# Substitutions in a minibinder against a NADAR domain-containing protein

The target is a NADAR domain-containing protein from Methanosarcinales.

Target sequence: MPDDIYFYEGTKGRTDGRYRFLSNFHKAMMIIDNKKYATVEHYFQSMKHAGTELEEKIRLASTPEKAKKLAWTREPPPNWPEIKEDVMLRALRAKFSQHPFLMAKLLATGNARLHEDSPTDMYWGVKGLDRSGKLLMIVRDELRKEVLRK

Starting binder: MKEVLKFFKKLAKEFPNNKMSGDDFLKEVAKNRKENKDFSKSDKKIINKFYDDVKEFVEEDSDELSEEELMKILMIMLKIYIFQEEKEEKK

A model of the two together, with the target as the first chain:
Amino acid sequence: MPDDIYFYEGTKGRTDGRYRFLSNFHKAMMIIDNKKYATVEHYFQSMKHAGTELEEKIRLASTPEKAKKLAWTREPPPNWPEIKEDVMLRALRAKFSQHPFLMAKLLATGNARLHEDSPTDMYWGVKGLDRSGKLLMIVRDELRKEVLRK
Amino acid sequence: MKEVLKFFKKLAKEFPNNKMSGDDFLKEVAKNRKENKDFSKSDKKIINKFYDDVKEFVEEDSDELSEEELMKILMIMLKIYIFQEEKEEKK
């Protein structure tokens, strides 16, 4: 197992195709608050516009790319910077707890550091604050404790 | 205890010692799925889901993984299913 794992929805850079399941764009239907979301990205972008007419349009978008594009047509709420990591964490918990196959693959990464190798994202990606990988490692640790008991 | 849970626990105990391939693991699950006469309707539903998950993983992901990595993931999947069924039995 490598010390560092790089993932992204594309194939460019240091990404390894076997780890593409870590991407927020990876198809993994989730049920959150009795609603279906096709990917983590659908949930994240929907919650950016919760309580508006855009929320459902984003949730029902045919692809995560379209969901992201729709979300960018309008400004996020003023408190978005304060809550966005909790929103992301909630989606990641749902994704990996509701799919035993994805949970197993996540746990199999052991203690490796996880990095979103985004070419442009300076908050979530490794070129910036690397927060995507850090939240994935939090979920990995929570599931390891719950399911494997170490 | 459900019969399928007994099977999963037996497999988890024996699996590390037998040096099974991914194909061998899938064949063992398929054999028990077909031949175990003690499985209830509920047991059959559980082992069918497990078999489908394992088969999908082996067919879609195994070419990118070493045999060791494949077997590690299969063991973890087995442990997840044991955990989930033990949790259901406590209800």

All structures and binding outcomes here are predictions, with no experimental measurements behind them.

## K13S

The K13S change is predicted to be about neutral for binding. Neither lysine nor serine at this helix 1 position makes a lasting target contact, which probably explains why the charge is dispensable. The starting binder remains the template, the best design so far.

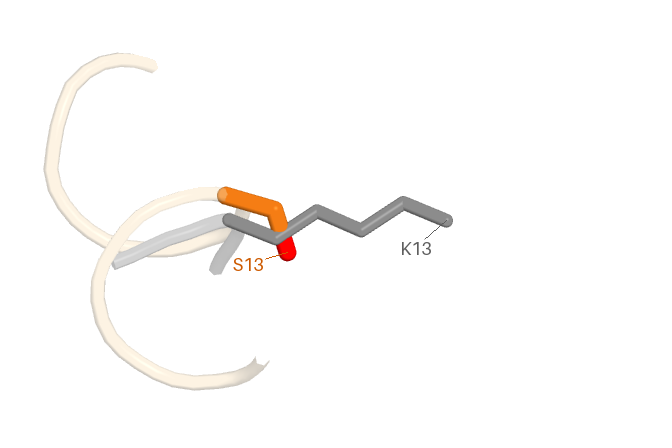
K13S, with the old side chain gray and the new one orange; target residues, blue in other close-ups, are too distant to appear. Only one of the repeated predictions is pictured each time, with dashes for its possible hydrogen bonds; the text follows the consensus of the predictions, so the two can differ.

## L65A/K79E/I80L/F83M

The predicted binding outlook for L65A/K79E/I80L/F83M is strongly negative. In the template, loop residue L65 rests against target R18. On helix 4, K79 meets target L148, I80 sits among target P100, M103, A104 and V147, and F83 covers target E146 and V147.

The mutant cannot be placed reliably on the target. Reshaping several hydrophobic contacts at once may spoil the fit, but no single substitution can be blamed, and none is kept.

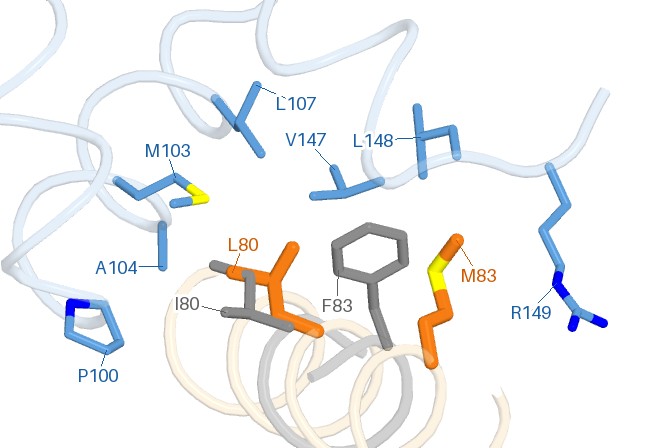
I80L and F83M beside target P100, M103, A104, L107 and V147.

## P16I

The model says P16I leaves the interface with the target essentially intact. This binder loop position has no consistent target contact with either side chain. Elsewhere, binder I73 loses touch with target A108, at no apparent cost. The template stays.

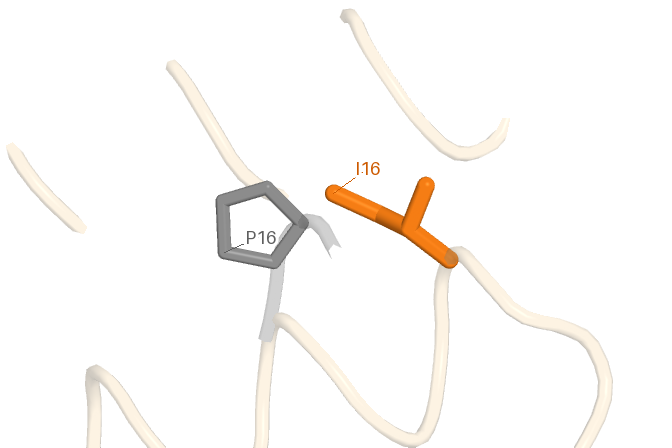
P16I, with the old binder overlaid on the new pose and no target residue near enough to draw.

## K72Q/I76V/M77K/Y81E

From what the model says, K72Q/I76V/M77K/Y81E likely diminishes binding greatly. In the template's helix 4, K72 hydrogen-bonds to the backbone of target A108, I76 contacts target A104, L107 and A108, M77 contacts target F101 and A104, and Y81 leans on target P100.

No trustworthy bound arrangement emerges, and the mutant is dropped. Plausibly, the new charges at 77 and 81 suit this nonpolar surface poorly, since burying a charge without a partner is costly.

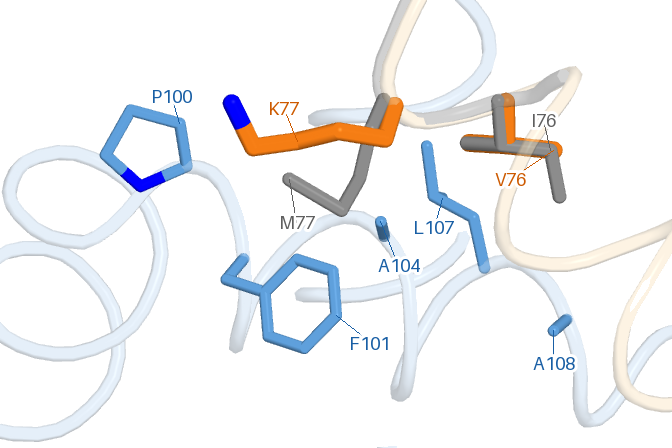
I76V and M77K facing target P100, F101, A104, L107 and A108.

## E64D/E69D/I76V/M77S

The E64D/E69D/I76V/M77S change is predicted to hurt binding. Every substitution shortens a side chain. Binder D64 still touches target R18 but loses the hydrogen bond to its backbone, and D69 loses the salt bridge to that arginine. V76 retains only target A104, and S77 only target F101.

The binder shifts, gaining some contacts but losing those from K72 to target A108 and K79 to target L148. Reduced reach is a likely cause, and the template is unchanged.

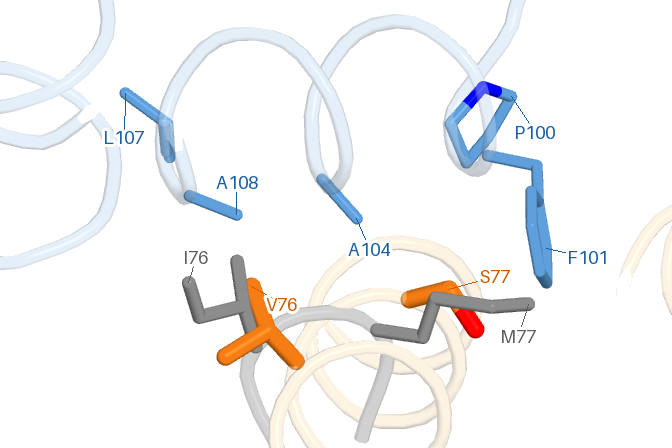
I76V and M77S with target P100, F101, A104, L107 and A108.

## L65I/E69K/K79R/K87I

For L65I/E69K/K79R/K87I, the computed binding outlook is much poorer. E69K puts a positive charge where the template has a salt bridge to target R18. The other substitutions alter residues that touch target R18 and L148 or graze target E146. Repulsion could contribute, but without a dependable model of the complex the cause stays open. The mutant is set aside.

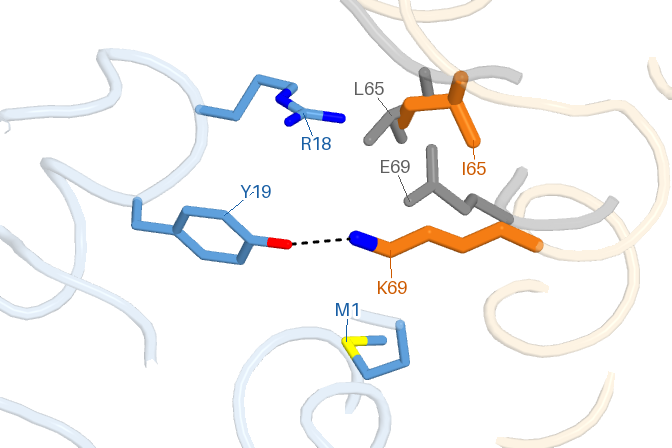
E69K and L65I near target M1, R18 and Y19.

## F57I/D61L/E64L/I80D

The model says F57I/D61L/E64L/I80D weakens the interface with the target. The binder docks differently. On helix 3, I57 keeps contact with target F101, while L61 trades a salt bridge to target K105 for packing against target A104 and K105. Loop residue 64 moves from target R18 to target M1 and A108.

Binder D80 holds none of isoleucine's contacts, suggesting that a carboxylate is unwelcome in that hydrophobic patch. Nothing is carried forward.

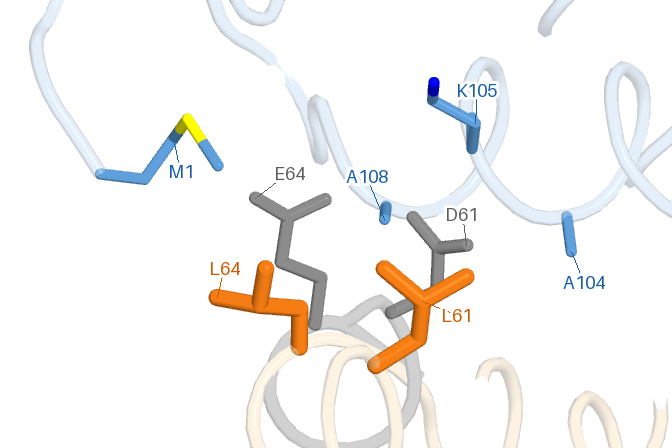
D61L and E64L with target M1, A104, K105 and A108, the old binder overlaid on the new pose.

## E69I/I76K/M77N/Q84E

According to the model, E69I/I76K/M77N/Q84E likely diminishes binding sharply. The binder gives up the acid paired with target R18, turns two hydrophobic residues around target A104 charged or polar, and adds an acid near target P100. Its placement is uncertain, but the result again fits a need for nonpolar side chains at 76 and 77. The template stands.

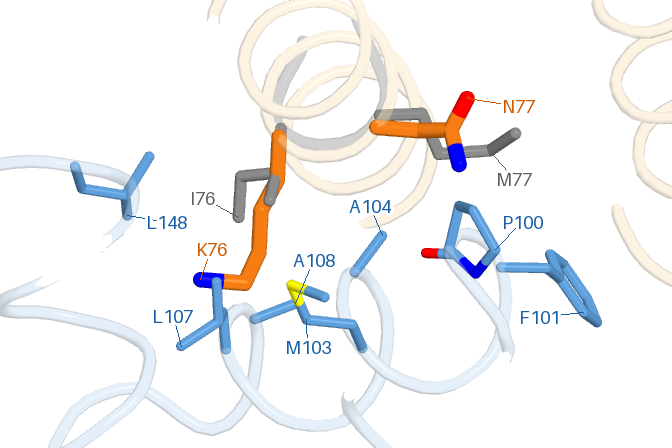
I76K and M77N near target F101, A104, L107 and A108, with the mutant overlaid on the template's pose.

## L70I/M77L/I80V/F83Y

The L70I/M77L/I80V/F83Y change is predicted to help binding. All four substitutions lie in helix 4, where position 70 has no stable target contact before or after. L77 keeps target A104 but releases target F101, which binder D53 and E56 now touch. V80 keeps target P100, M103 and A104 but no longer reaches V147. Binder Y83 preserves the ring's packing and adds a hydrogen bond to target E146, while binder Q84 settles against target P100.

The E69 salt bridge and K72 hydrogen bond disappear from the binder's contacts. Retaining a nonpolar face while adding a hydroxyl may explain the gain, though no substitution is tested alone. This mutant becomes the template.

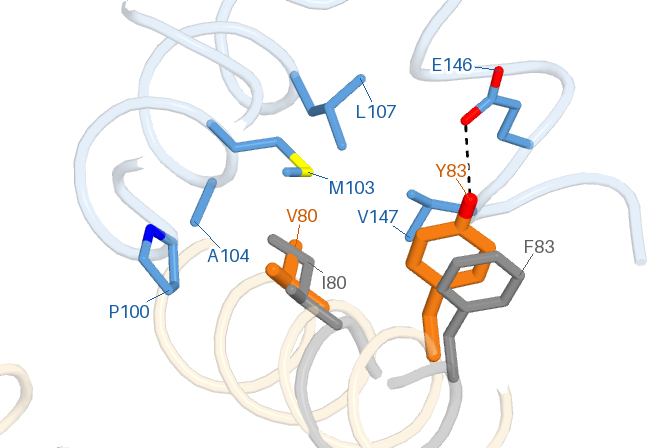
I80V and F83Y against target P100, M103, A104, E146 and V147.

## D53I/E56K/F57Y/E64V

The modelled binding outlook for D53I/E56K/F57Y/E64V is negative. Binder I53 and Y57 still meet target F101, but K56 does not. V64 removes a negative charge near target D16 and touches target R18.

Binder E69 and K72 recover their polar contacts, yet I73, V80 and Q84 lose target A108, A104 and P100, respectively. The lost packing may outweigh those recoveries. The template is retained.

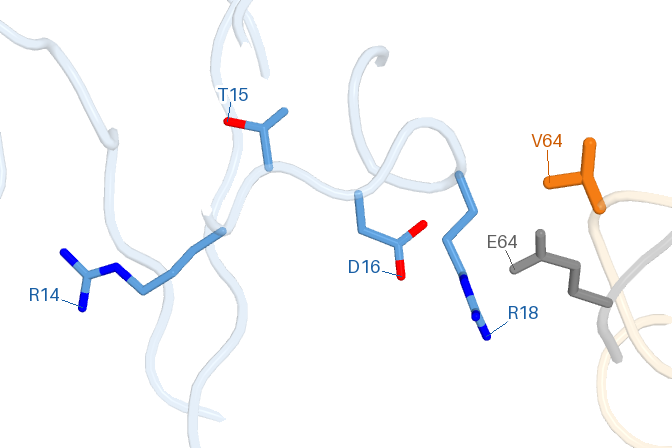
E64V beside target R14, T15, D16 and R18.

## D53I/F57R/L65Q/I73W

In the model, D53I/F57R/L65Q/I73W weakens the interface. Binder I53 keeps target F101, but R57 leaves it and Q65 leaves target R18. The bulky W73 contacts target K105 instead of A108. Binder D61 also loses its salt bridge, and E56 its contact with target F101. Making positions 57 and 65 polar probably contributes, and the mutant is not kept.

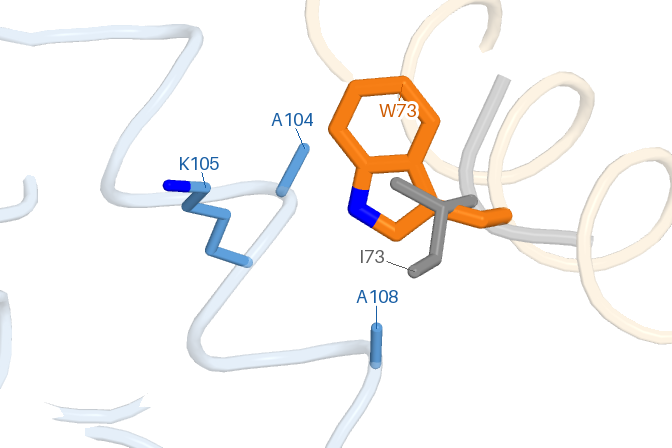
I73W with target A104, K105 and A108.

## D61R/E64L/L65I/Y83L

From what the model says, D61R/E64L/L65I/Y83L likely diminishes binding. Binder R61 cannot replace the aspartate paired with target K105, I65 only brushes target R18, and L83 still contacts target E146 and V147 but lacks tyrosine's hydrogen bond.

Binder L64 gains contact with target D16 and a backbone hydrogen bond to target R18, and binder E69 and K72 re-engage. These gains apparently fall short, with binder E56, I73 and K79 also losing packing. The template stays.

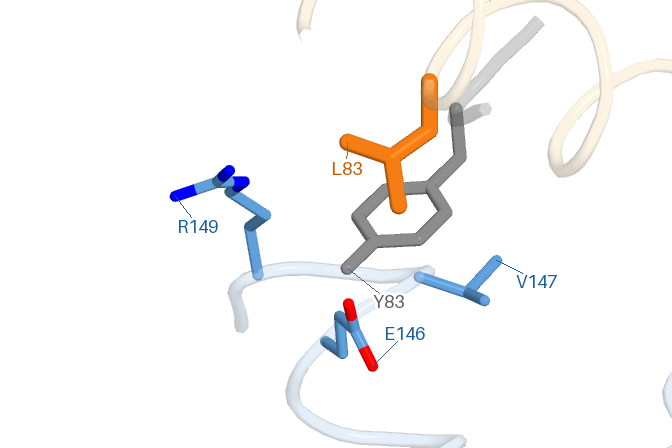
Y83L next to target E146, V147 and R149.

## F57L

The F57L change is expected to help binding. Leucine lies against target F101, as phenylalanine does. Elsewhere, binder E64 regains its hydrogen bond to the backbone of target R18 and binder E69 its salt bridge, while Q84 loses packing against target P100.

Here a single substitution earns the credit. A smaller hydrophobic side chain may let helix 3 settle more favorably, though the local contact alone does not show why. F57L joins the template.

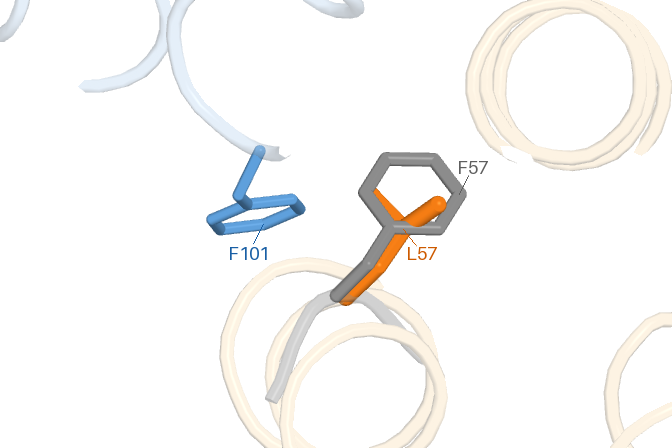
F57L against target F101.

## E59K/D61L/S62K/I73D

The predicted binding outlook for E59K/D61L/S62K/I73D is positive. In the template, D61 now only grazes target F101 and K105; its replacement packs against target R18, whose side chain has a nonpolar stretch. Positions 59 and 62 lack lasting contacts, and 73 stays marginal with either residue.

Binder E60 forms a salt bridge with target K105, L57 also reaches that lysine, and Y83 adds target M103. The binder's E64 and E69 lose their polar links to target R18, but E64 also escapes the like charge of target D16. D61L appears earlier in a losing mutant, so its value may depend on its neighbors. All four substitutions enter the template.

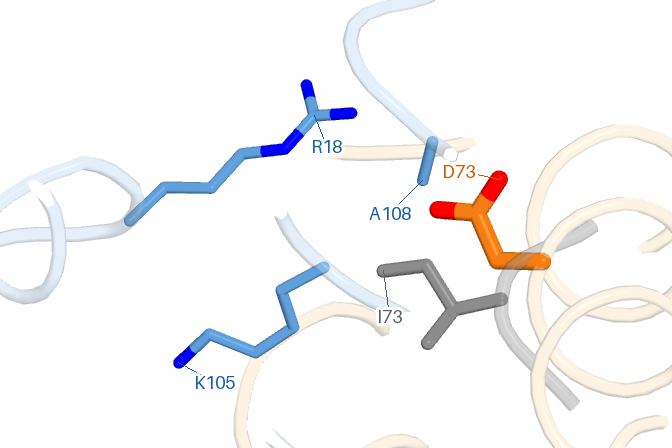
I73D near target R18, K105 and A108.

## E85A

The model says E85A leaves the interface about as it is. Although position 85 belongs to helix 4, neither residue there engages the target consistently, so little is probably at stake. The template keeps E85.

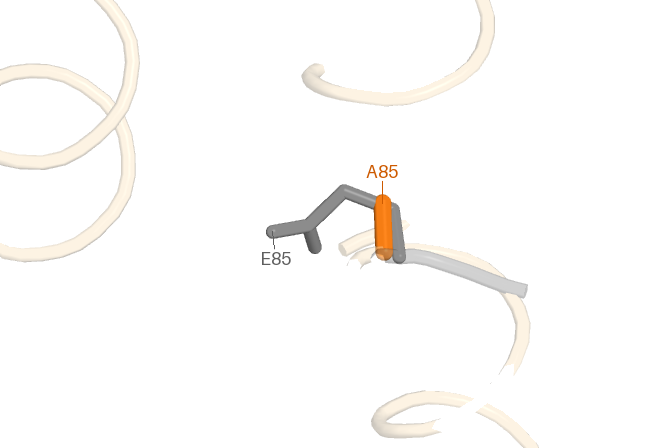
E85A, with no target residue close enough to show.

## The final design and what the target wants

The best design carries F57L/E59K/D61L/S62K/L70I/I73D/M77L/I80V/F83Y. It is predicted to bind far better than the starting binder, with a confidently modelled interface.

Final sequence: MKEVLKFFKKLAKEFPNNKMSGDDFLKEVAKNRKENKDFSKSDKKIINKFYDDVKELVKELKDELSEEEIMKDLMILLKVYIYQEEKEEKK

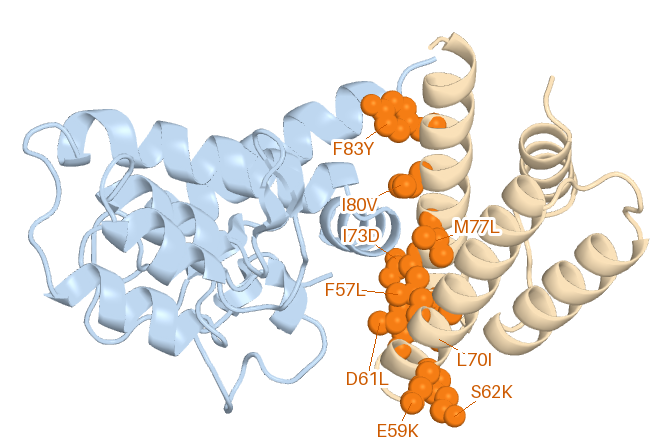
The final complex, with the target pale blue, the binder pale orange and the substituted side chains as orange spheres.

The predictions favor a nonpolar helix 4 face against target P100, M103, A104, L107 and A108, supplied by binder I76, L77, V80 and Y81. Around it, binder K79 touches target L148, and Q84 hydrogen-bonds to the backbone of target S97. Tyrosine at 83 covers target M103, E146 and V147, although its earlier hydrogen bond is not among the final contacts.

On helix 3, they favor leucine over phenylalanine at 57, joining binder D53 and E56 around target F101, with an acid at 60 to pair with target K105. Leucines at 61 and 65 cover target R18. A salt bridge to that arginine appears optional, since it occurs in both better and worse mutants.

They disfavor charged or polar replacements at 76, 77 and 80, arginine at 57, and replacing L65, although each warning comes from combined substitutions. Single changes away from the contact surface, at 13, 16 and 85, are predicted to offer little.